# Redesigning a nanobody against a DUF1902 protein

Our target was a DUF1902 domain-containing protein from Micromonosporaceae: MSRAYRVIVTREDDAWLADVPDLPGTQTFARNLPSLDANVREAIALTEDLPEGAEVDLAISYEYRTGDA

Our starting nanobody, numbered sequentially along its chain, was this: QVQLQESGGGLVQAGGSLRLSCAVSGSVSSIALVGWYRQAPGKQREFVASILDNGPTLYRDSVKGRFTISRDNAKNTVYLQMNSLKPEDTAVYYCNAETLPRRPSSPGDEYWGQGTQVTVSS

Here is the predicted structure of the unmutated complex.
């Protein structure tokens, strides 16, 4: 059983933006969702100082927020 | 090279449930994401939910907790289970798939189904 990282996703122009509330300052972006997921996992792994490759097993809960600026 | 076929739409009373299916065929190994959009008359098409090939899901906040996206890899089919339906969920629902090219200089490809009508009566 793994704990999920909550990731808030917004859309701005042609980019997807991600913020990890439980890890302040952990933010990333990508032009498509598959790349965003990869970037989020890398950012969490770096912030948490995880072993190489551990990011693939992270449990992540994404929430897309509309209308928030 | 990727074909999407939606099914499962129909007429349902408010509070009811429907399950949409999106059968994916063709070059399925190149698909990185499958998702659902919807469009009501006179409105812009809006994101509903998506599921990545490695499992994570993303939901529009207005449907989170009511809708569930899932995948059956053996059938190459993605489902959208819609519970607690409201009249404002009435729309044509479109299945969408995206590929992610491995080369930075190449754009990814995007594919769309024909749409399936969901009508929620009060």
């Amino acid at each position: 059983m793994s704990r999920a990282y909550r990731v808030i996703v917004t859309r701005e122009d042609d980019a997807w933006l991600a913020d990890v509330p439980d890890l302040p300052g952990t933010q990333t972006f990508a032009r498509n969702l598959p790349s965003l997921d990869a970037n989020v996992r890398e950012a969490i792994a770096l912030t948490e100082d995880l072993p190489e490759g551990a990011e693939v097993d992270l449990a992540i809960s994404y929430e897309y927020r509309t209308g928030d600026a | 090279q990727v074909q999407l076929q939606e099914s499962g739409g129909g007429l349902v009373q408010a509070g009811g449930s429907l399950r949409l299916s999106c059968a994916v065929s063709g070059s399925v190994s190149s698909i990185a994401l499958v998702g659902w959009y919807r469009q009501a008359p006179g409105k812009q098409r809006e994101f509903v939910a998506s599921i990545l090939d490695n499992g994570p899901t993303l939901y529009r906040d207005s449907v989170k907790g009511r809708f569930t996206i899932s995948r059956d890899n053996a059938k190459n089919t993605v489902y959208l289970q819609m519970n607690s339906l409201k009249p404002e969920d009435t729309a044509v629902y479109y299945c969408n798939a995206e590929t992610l090219p491995r080369r930075p200089s190449s754009p990814g490809d995007e594919y769309w189904g024909q749409g399936t009508q969901v009508t929620v009566s009060s």

Every structure you'll meet was computed, as was every verdict on whether binding rose, fell or held; nothing was measured.

## 1. Leu52Met

We began in the binder's CDR2 with Leu52Met. Leu52 had no contacts we could trust, because the starting nanobody had no reliable placement on the target. The swap seemed to leave predicted affinity intact. The placement stayed uncertain, and we kept the original as the baseline.

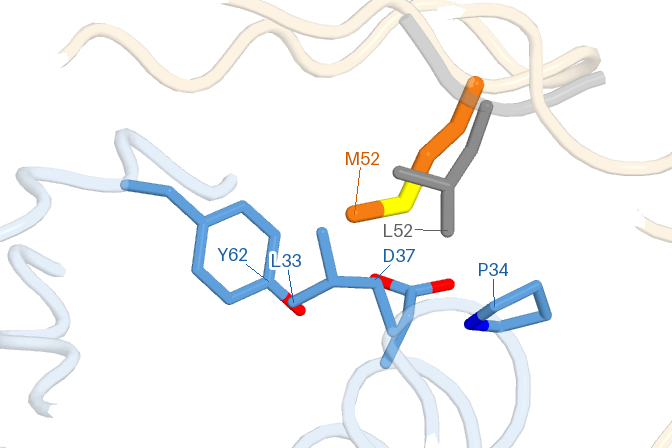
Leu52Met near target Leu33, Pro34, Asp37 and Tyr62, with the old side chain gray, the new orange and the target blue. Only one of the repeated predictions is pictured each time, with dashes for its possible hydrogen bonds; the text goes by what most predictions agree on, which may be fewer bonds.

## 2. Tyr59Phe

Next, Tyr59Phe removed a hydroxyl from CDR2, again with no known partner. When we made it, modelled binding stayed put. We still had no dependable complex to interpret.

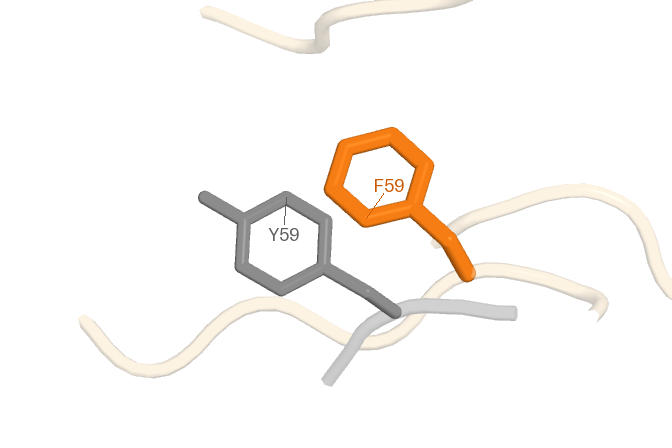
Tyr59Phe, with no target residue near enough to draw.

## 3. Glu98Phe

Over in CDR3, Glu98Phe traded an acid, its contacts unknown, for an aromatic ring. For this variant, predicted affinity fell. With neither design convincingly docked, we couldn't say why.

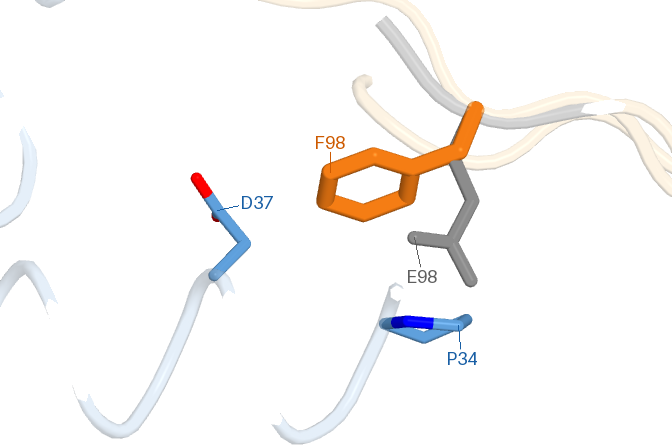
Glu98Phe near target Pro34 and Asp37, with the old binder overlaid on the new pose.

## 4. Pro56Tyr

Back in CDR2, Pro56Tyr replaced a proline with no established contacts. The swap seemed to preserve computed affinity. The docking remained unresolved, and the baseline stood.

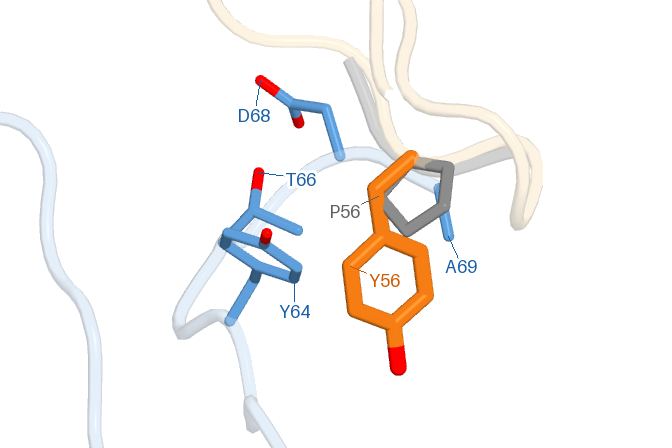
Pro56Tyr near target Tyr64, Thr66, Asp68 and Ala69, with the old binder overlaid on the new pose.

## 5. Pro56Thr

What about Pro56Thr, at that same proline? With this swap, predicted binding went up, giving us a new baseline. At last we had a credible complex: Thr56 hydrogen-bonded to the target's helical Arg41 and rested against its strand residue Tyr62. Since tyrosine hadn't helped, simply removing proline was evidently not enough. A short polar side chain probably suited this spot.

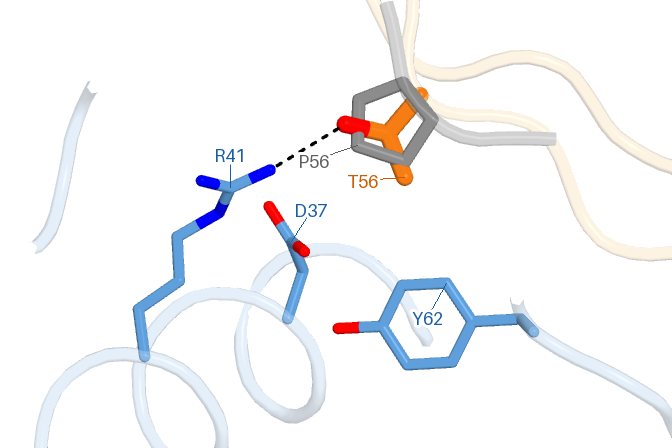
Pro56Thr beside target Asp37, Arg41 and Tyr62.

## 6. Tyr59Ile

Then came Tyr59Ile, where the binder's backbone now hydrogen-bonded to that of target Tyr64. For this variant, predicted affinity rose, and we carried it forward. Ile59 paired with the backbones of both Tyr62 and Tyr64, while binder Lys64 gained a salt bridge to target Glu63. Isoleucine favors an extended backbone, which may have helped the strands pair.

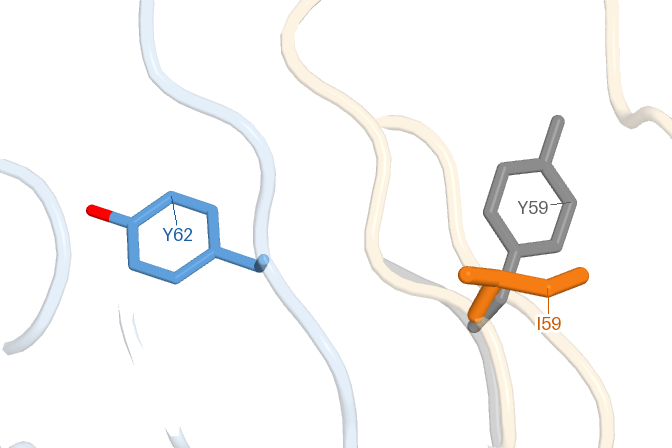
Tyr59Ile beside target Tyr62.

## 7. Leu33Met/Ile59Val/Ser106Asn

Here we made Leu33Met/Ile59Val/Ser106Asn. The binder's Leu33, in CDR1, lay against the target's own Leu33 and Pro34; Ile59 made those two backbone pairings; and Ser106, in CDR3, grazed target Asn32. The combination seemed to diminish predicted affinity.

Met33 kept only Pro34, and Val59 only Tyr64. Those losses perhaps outweighed Asn106's new backbone hydrogen bond to Asn32 and some added packing elsewhere, but we couldn't blame any one swap.

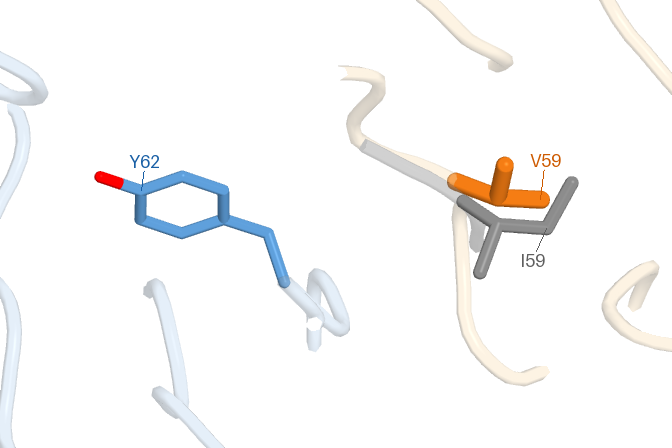
Ile59Val beside target Tyr62.

## 8. Pro104Tyr

Pro104Tyr altered a CDR3 residue that brushed target Asn32 and Ser35. When we made it, modelled binding went down. Tyr104 found no lasting partner, and the nanobody sat differently. Possibly proline's rigidity had been shaping the loop.

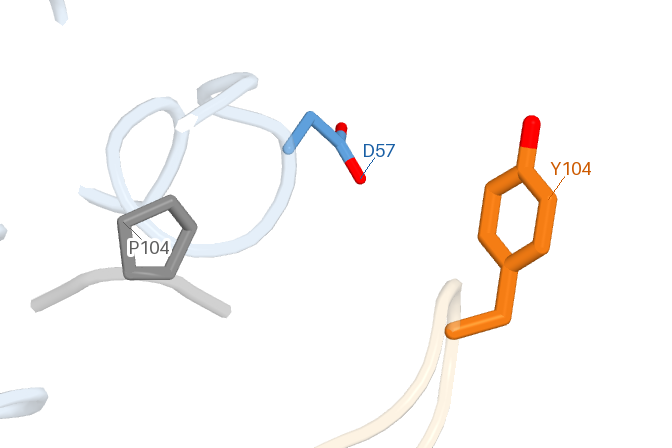
Pro104Tyr near target Asp57, with the old binder overlaid on the new pose.

## 9. Pro107Arg

Along the same loop, Pro107Arg replaced a residue with no consistent contact. For this variant, predicted affinity stayed level, so the baseline held. Arg107 came near the target's similarly charged Arg11, while binder Pro101 settled against target Asn32. Repulsion and packing may have cancelled.

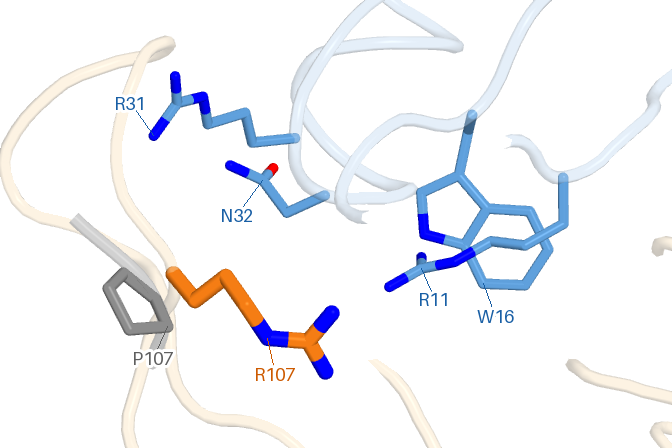
Pro107Arg near target Arg11, Trp16, Arg31 and Asn32.

## 10. Leu52Glu/Leu58Ile/Ser105Ile

Now consider Leu52Glu/Leu58Ile/Ser105Ile. In CDR2, Leu52 leaned on target Asp37, and Leu58 on target Leu33 and Tyr62; in CDR3, Ser105 skimmed target Arg31. Together, the swaps seemed to cut predicted affinity sharply. No trustworthy complex remained. Placing an acid beside Asp37 was a plausible cause, though this round didn't isolate it.

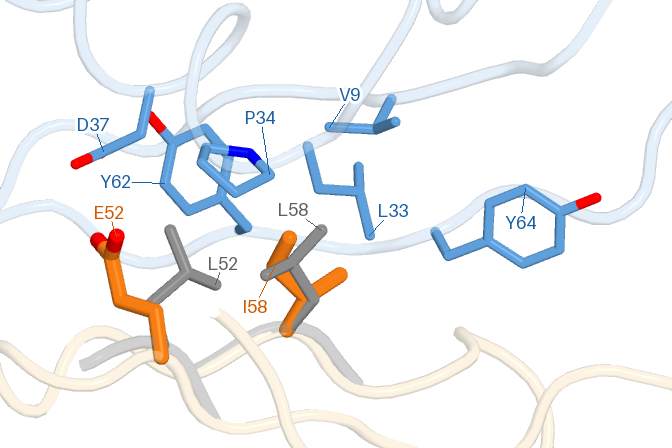
Leu58Ile and Leu52Glu overlaid on the earlier pose, near target Val9, Leu33, Pro34, Asp37, Tyr62 and Tyr64.

## 11. Leu52Tyr

Leu52Tyr changed that neighbor of Asp37 on its own. With this swap, computed binding dropped steeply, and the placement again became unreliable. The ring was probably too bulky against the target's helix. A medium, uncharged side chain seemed to fit, consistent with methionine's neutral result before we had a dependable complex.

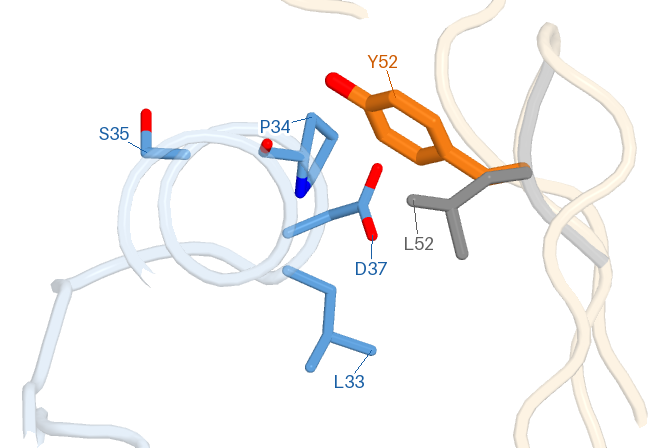
Leu52Tyr overlaid on the earlier pose, near target Leu33, Pro34, Ser35 and Asp37.

## 12. Leu58Ile

We then took Leu58Ile alone, at the residue touching target Leu33 and Tyr62. For this variant, predicted affinity rose, and it became the baseline. Ile58 kept Tyr62, while the binder's Leu52 and framework Phe47 took up contact with target Leu33. Moving the side chain's branch apparently let this hydrophobic cluster fit better. So the loss in round 10 probably involved the other swaps.

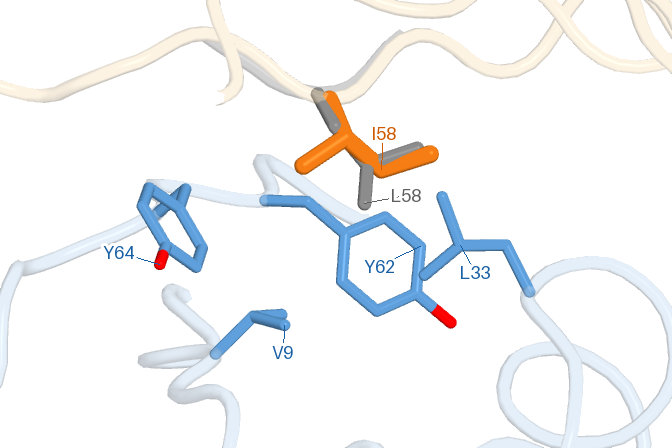
Leu58Ile near target Val9, Leu33, Tyr62 and Tyr64.

## 13. Leu33Gly/Thr57Ile/Arg103Ile

Leu33Gly/Thr57Ile/Arg103Ile spanned all three CDRs. Binder Leu33 met target Leu33 and Pro34, Thr57 just reached target Tyr62, and Arg103 had no regular partner. The trio seemed to enhance predicted affinity, and we kept all three.

The new residues themselves did little: Gly33 grazed Pro34, Ile57 grazed Tyr62, and Ile103 stayed unengaged. But binder Thr56 now pressed against target Asp37, and binder Glu98 against Asn32 and Pro34. Removing the leucine may have let the helix approach, although no swap earned the credit alone.

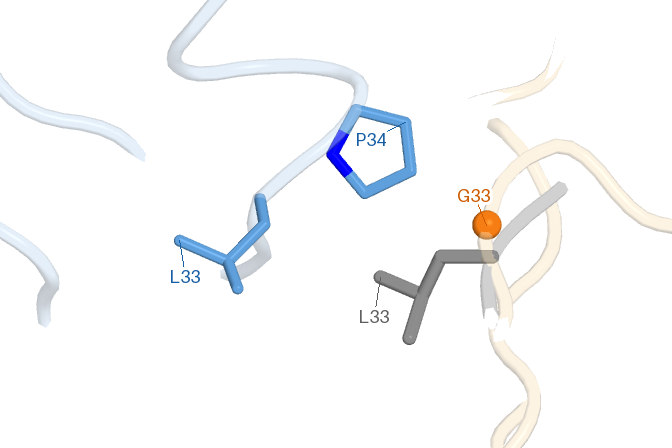
Leu33Gly beside target Leu33 and Pro34.

## 14. Ala32Trp

Next door in CDR1, Ala32Trp enlarged a residue nestled against target Pro34. When we made it, predicted binding went down. Trp32 still touched Pro34, but binder Thr99 lost its backbone hydrogen bond to target Asn32. The large ring likely nudged CDR3 out of place.

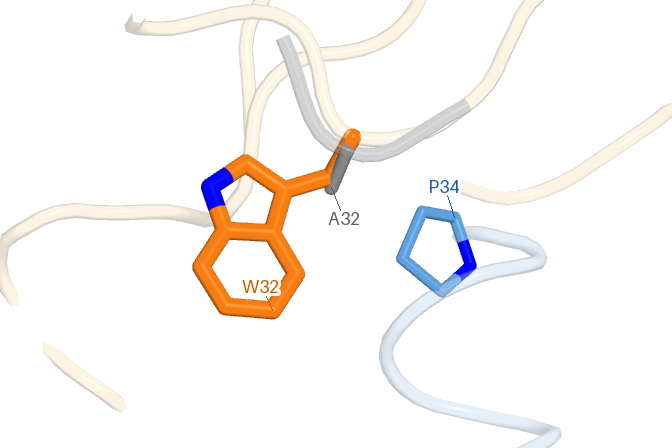
Ala32Trp beside target Pro34.

## 15. Ile58Ser/Pro101Met/Ser106Gly

Take Ile58Ser/Pro101Met/Ser106Gly. Ile58 sat against target Tyr62, while in CDR3, Pro101 lightly touched target Asn32 and Ser35, and Ser106 brushed Arg31. For this variant, predicted affinity fell a long way, and no credible docking survived. Lost hydrophobic packing at 58, a floppier CDR3, or both could have been responsible.

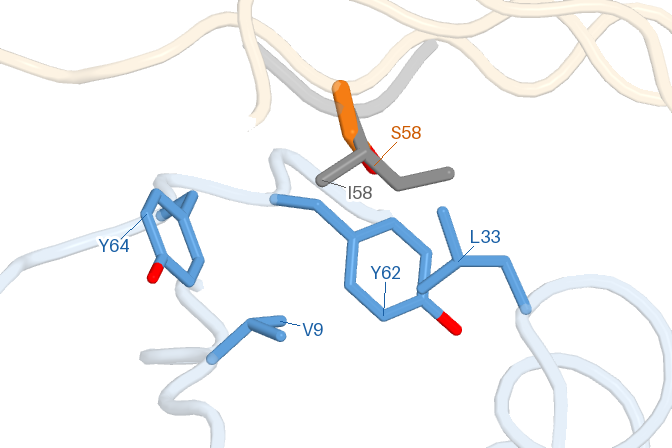
Ile58Ser overlaid on the earlier pose, near target Val9, Leu33, Tyr62 and Tyr64.

## 16. Thr56Met/Ile59Phe/Pro101Thr

In Thr56Met/Ile59Phe/Pro101Thr, the threonine being replaced touched target Asp37 and Tyr62 and hydrogen-bonded to Arg41. Ile59 by now paired only with Tyr64's backbone, and Pro101 skimmed Asn32 and Ser35. These swaps seemed to diminish predicted affinity greatly.

Met56 met target Ile60 and Tyr62 but lost Arg41 and Asp37. Phe59 merely grazed Tyr64, and binder Asp61 left target Glu63 and Arg65. Thr101's new hydrogen bonds to Ser35 apparently couldn't offset the disruption around CDR2, though we couldn't separate the three effects.

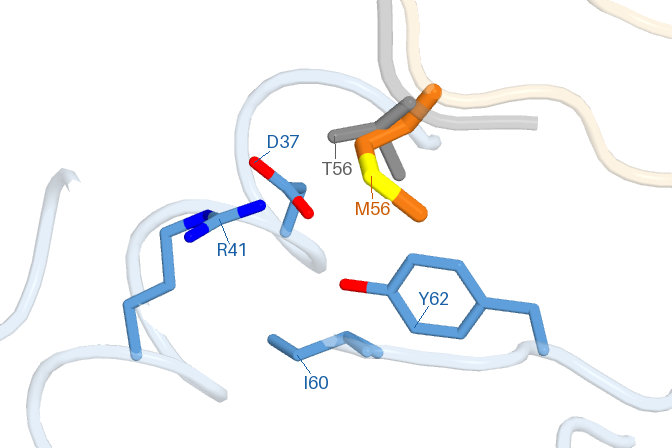
Thr56Met near target Asp37, Arg41, Ile60 and Tyr62.

## What the predictions favored

Our best design came from round 13 and carried Leu33Gly/Pro56Thr/Thr57Ile/Leu58Ile/Tyr59Ile/Arg103Ile. It had a confidently modelled interface and was predicted to bind far better than the start.

Here is its sequence: QVQLQESGGGLVQAGGSLRLSCAVSGSVSSIAGVGWYRQAPGKQREFVASILDNGTIIIRDSVKGRFTISRDNAKNTVYLQMNSLKPEDTAVYYCNAETLPRIPSSPGDEYWGQGTQVTVSS

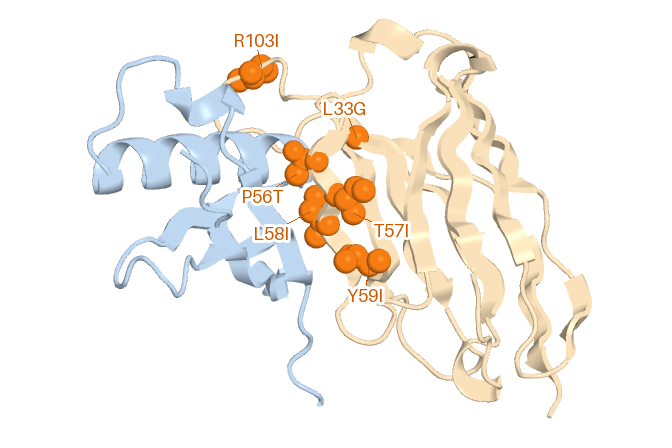
The final complex, with the target pale blue, the binder pale orange and the changed side chains as orange spheres.

So what did this target want? Along its strand, the predictions favored isoleucine at binder positions 58 and 59, one against Tyr62 and the other pairing with Tyr64's backbone. The binder's framework helped, with Phe47 against target Trp16, Leu33 and Tyr64, and Arg60 and Asp61 also meeting Tyr64.

At the target's helix, they favored a medium hydrophobic residue at binder position 52 and short polar ones nearby: Asn54 hydrogen-bonding to target Asp37, and Thr56 to Arg41. Small residues at binder positions 32 and, less certainly, 33 seemed to leave room for CDR3. There, Glu98 hydrogen-bonded to the backbone of target Leu33, Leu100 covered Pro34, and Thr99 and Pro107 made backbone hydrogen bonds to Asn32.

The predictions argued against aromatic swaps at binder positions 32, 52, 98 and 104. From combined swaps, they also cautioned against an acid at 52, a small polar residue at 58, and giving up Thr56's hydrogen bond or the strand pairing at 59.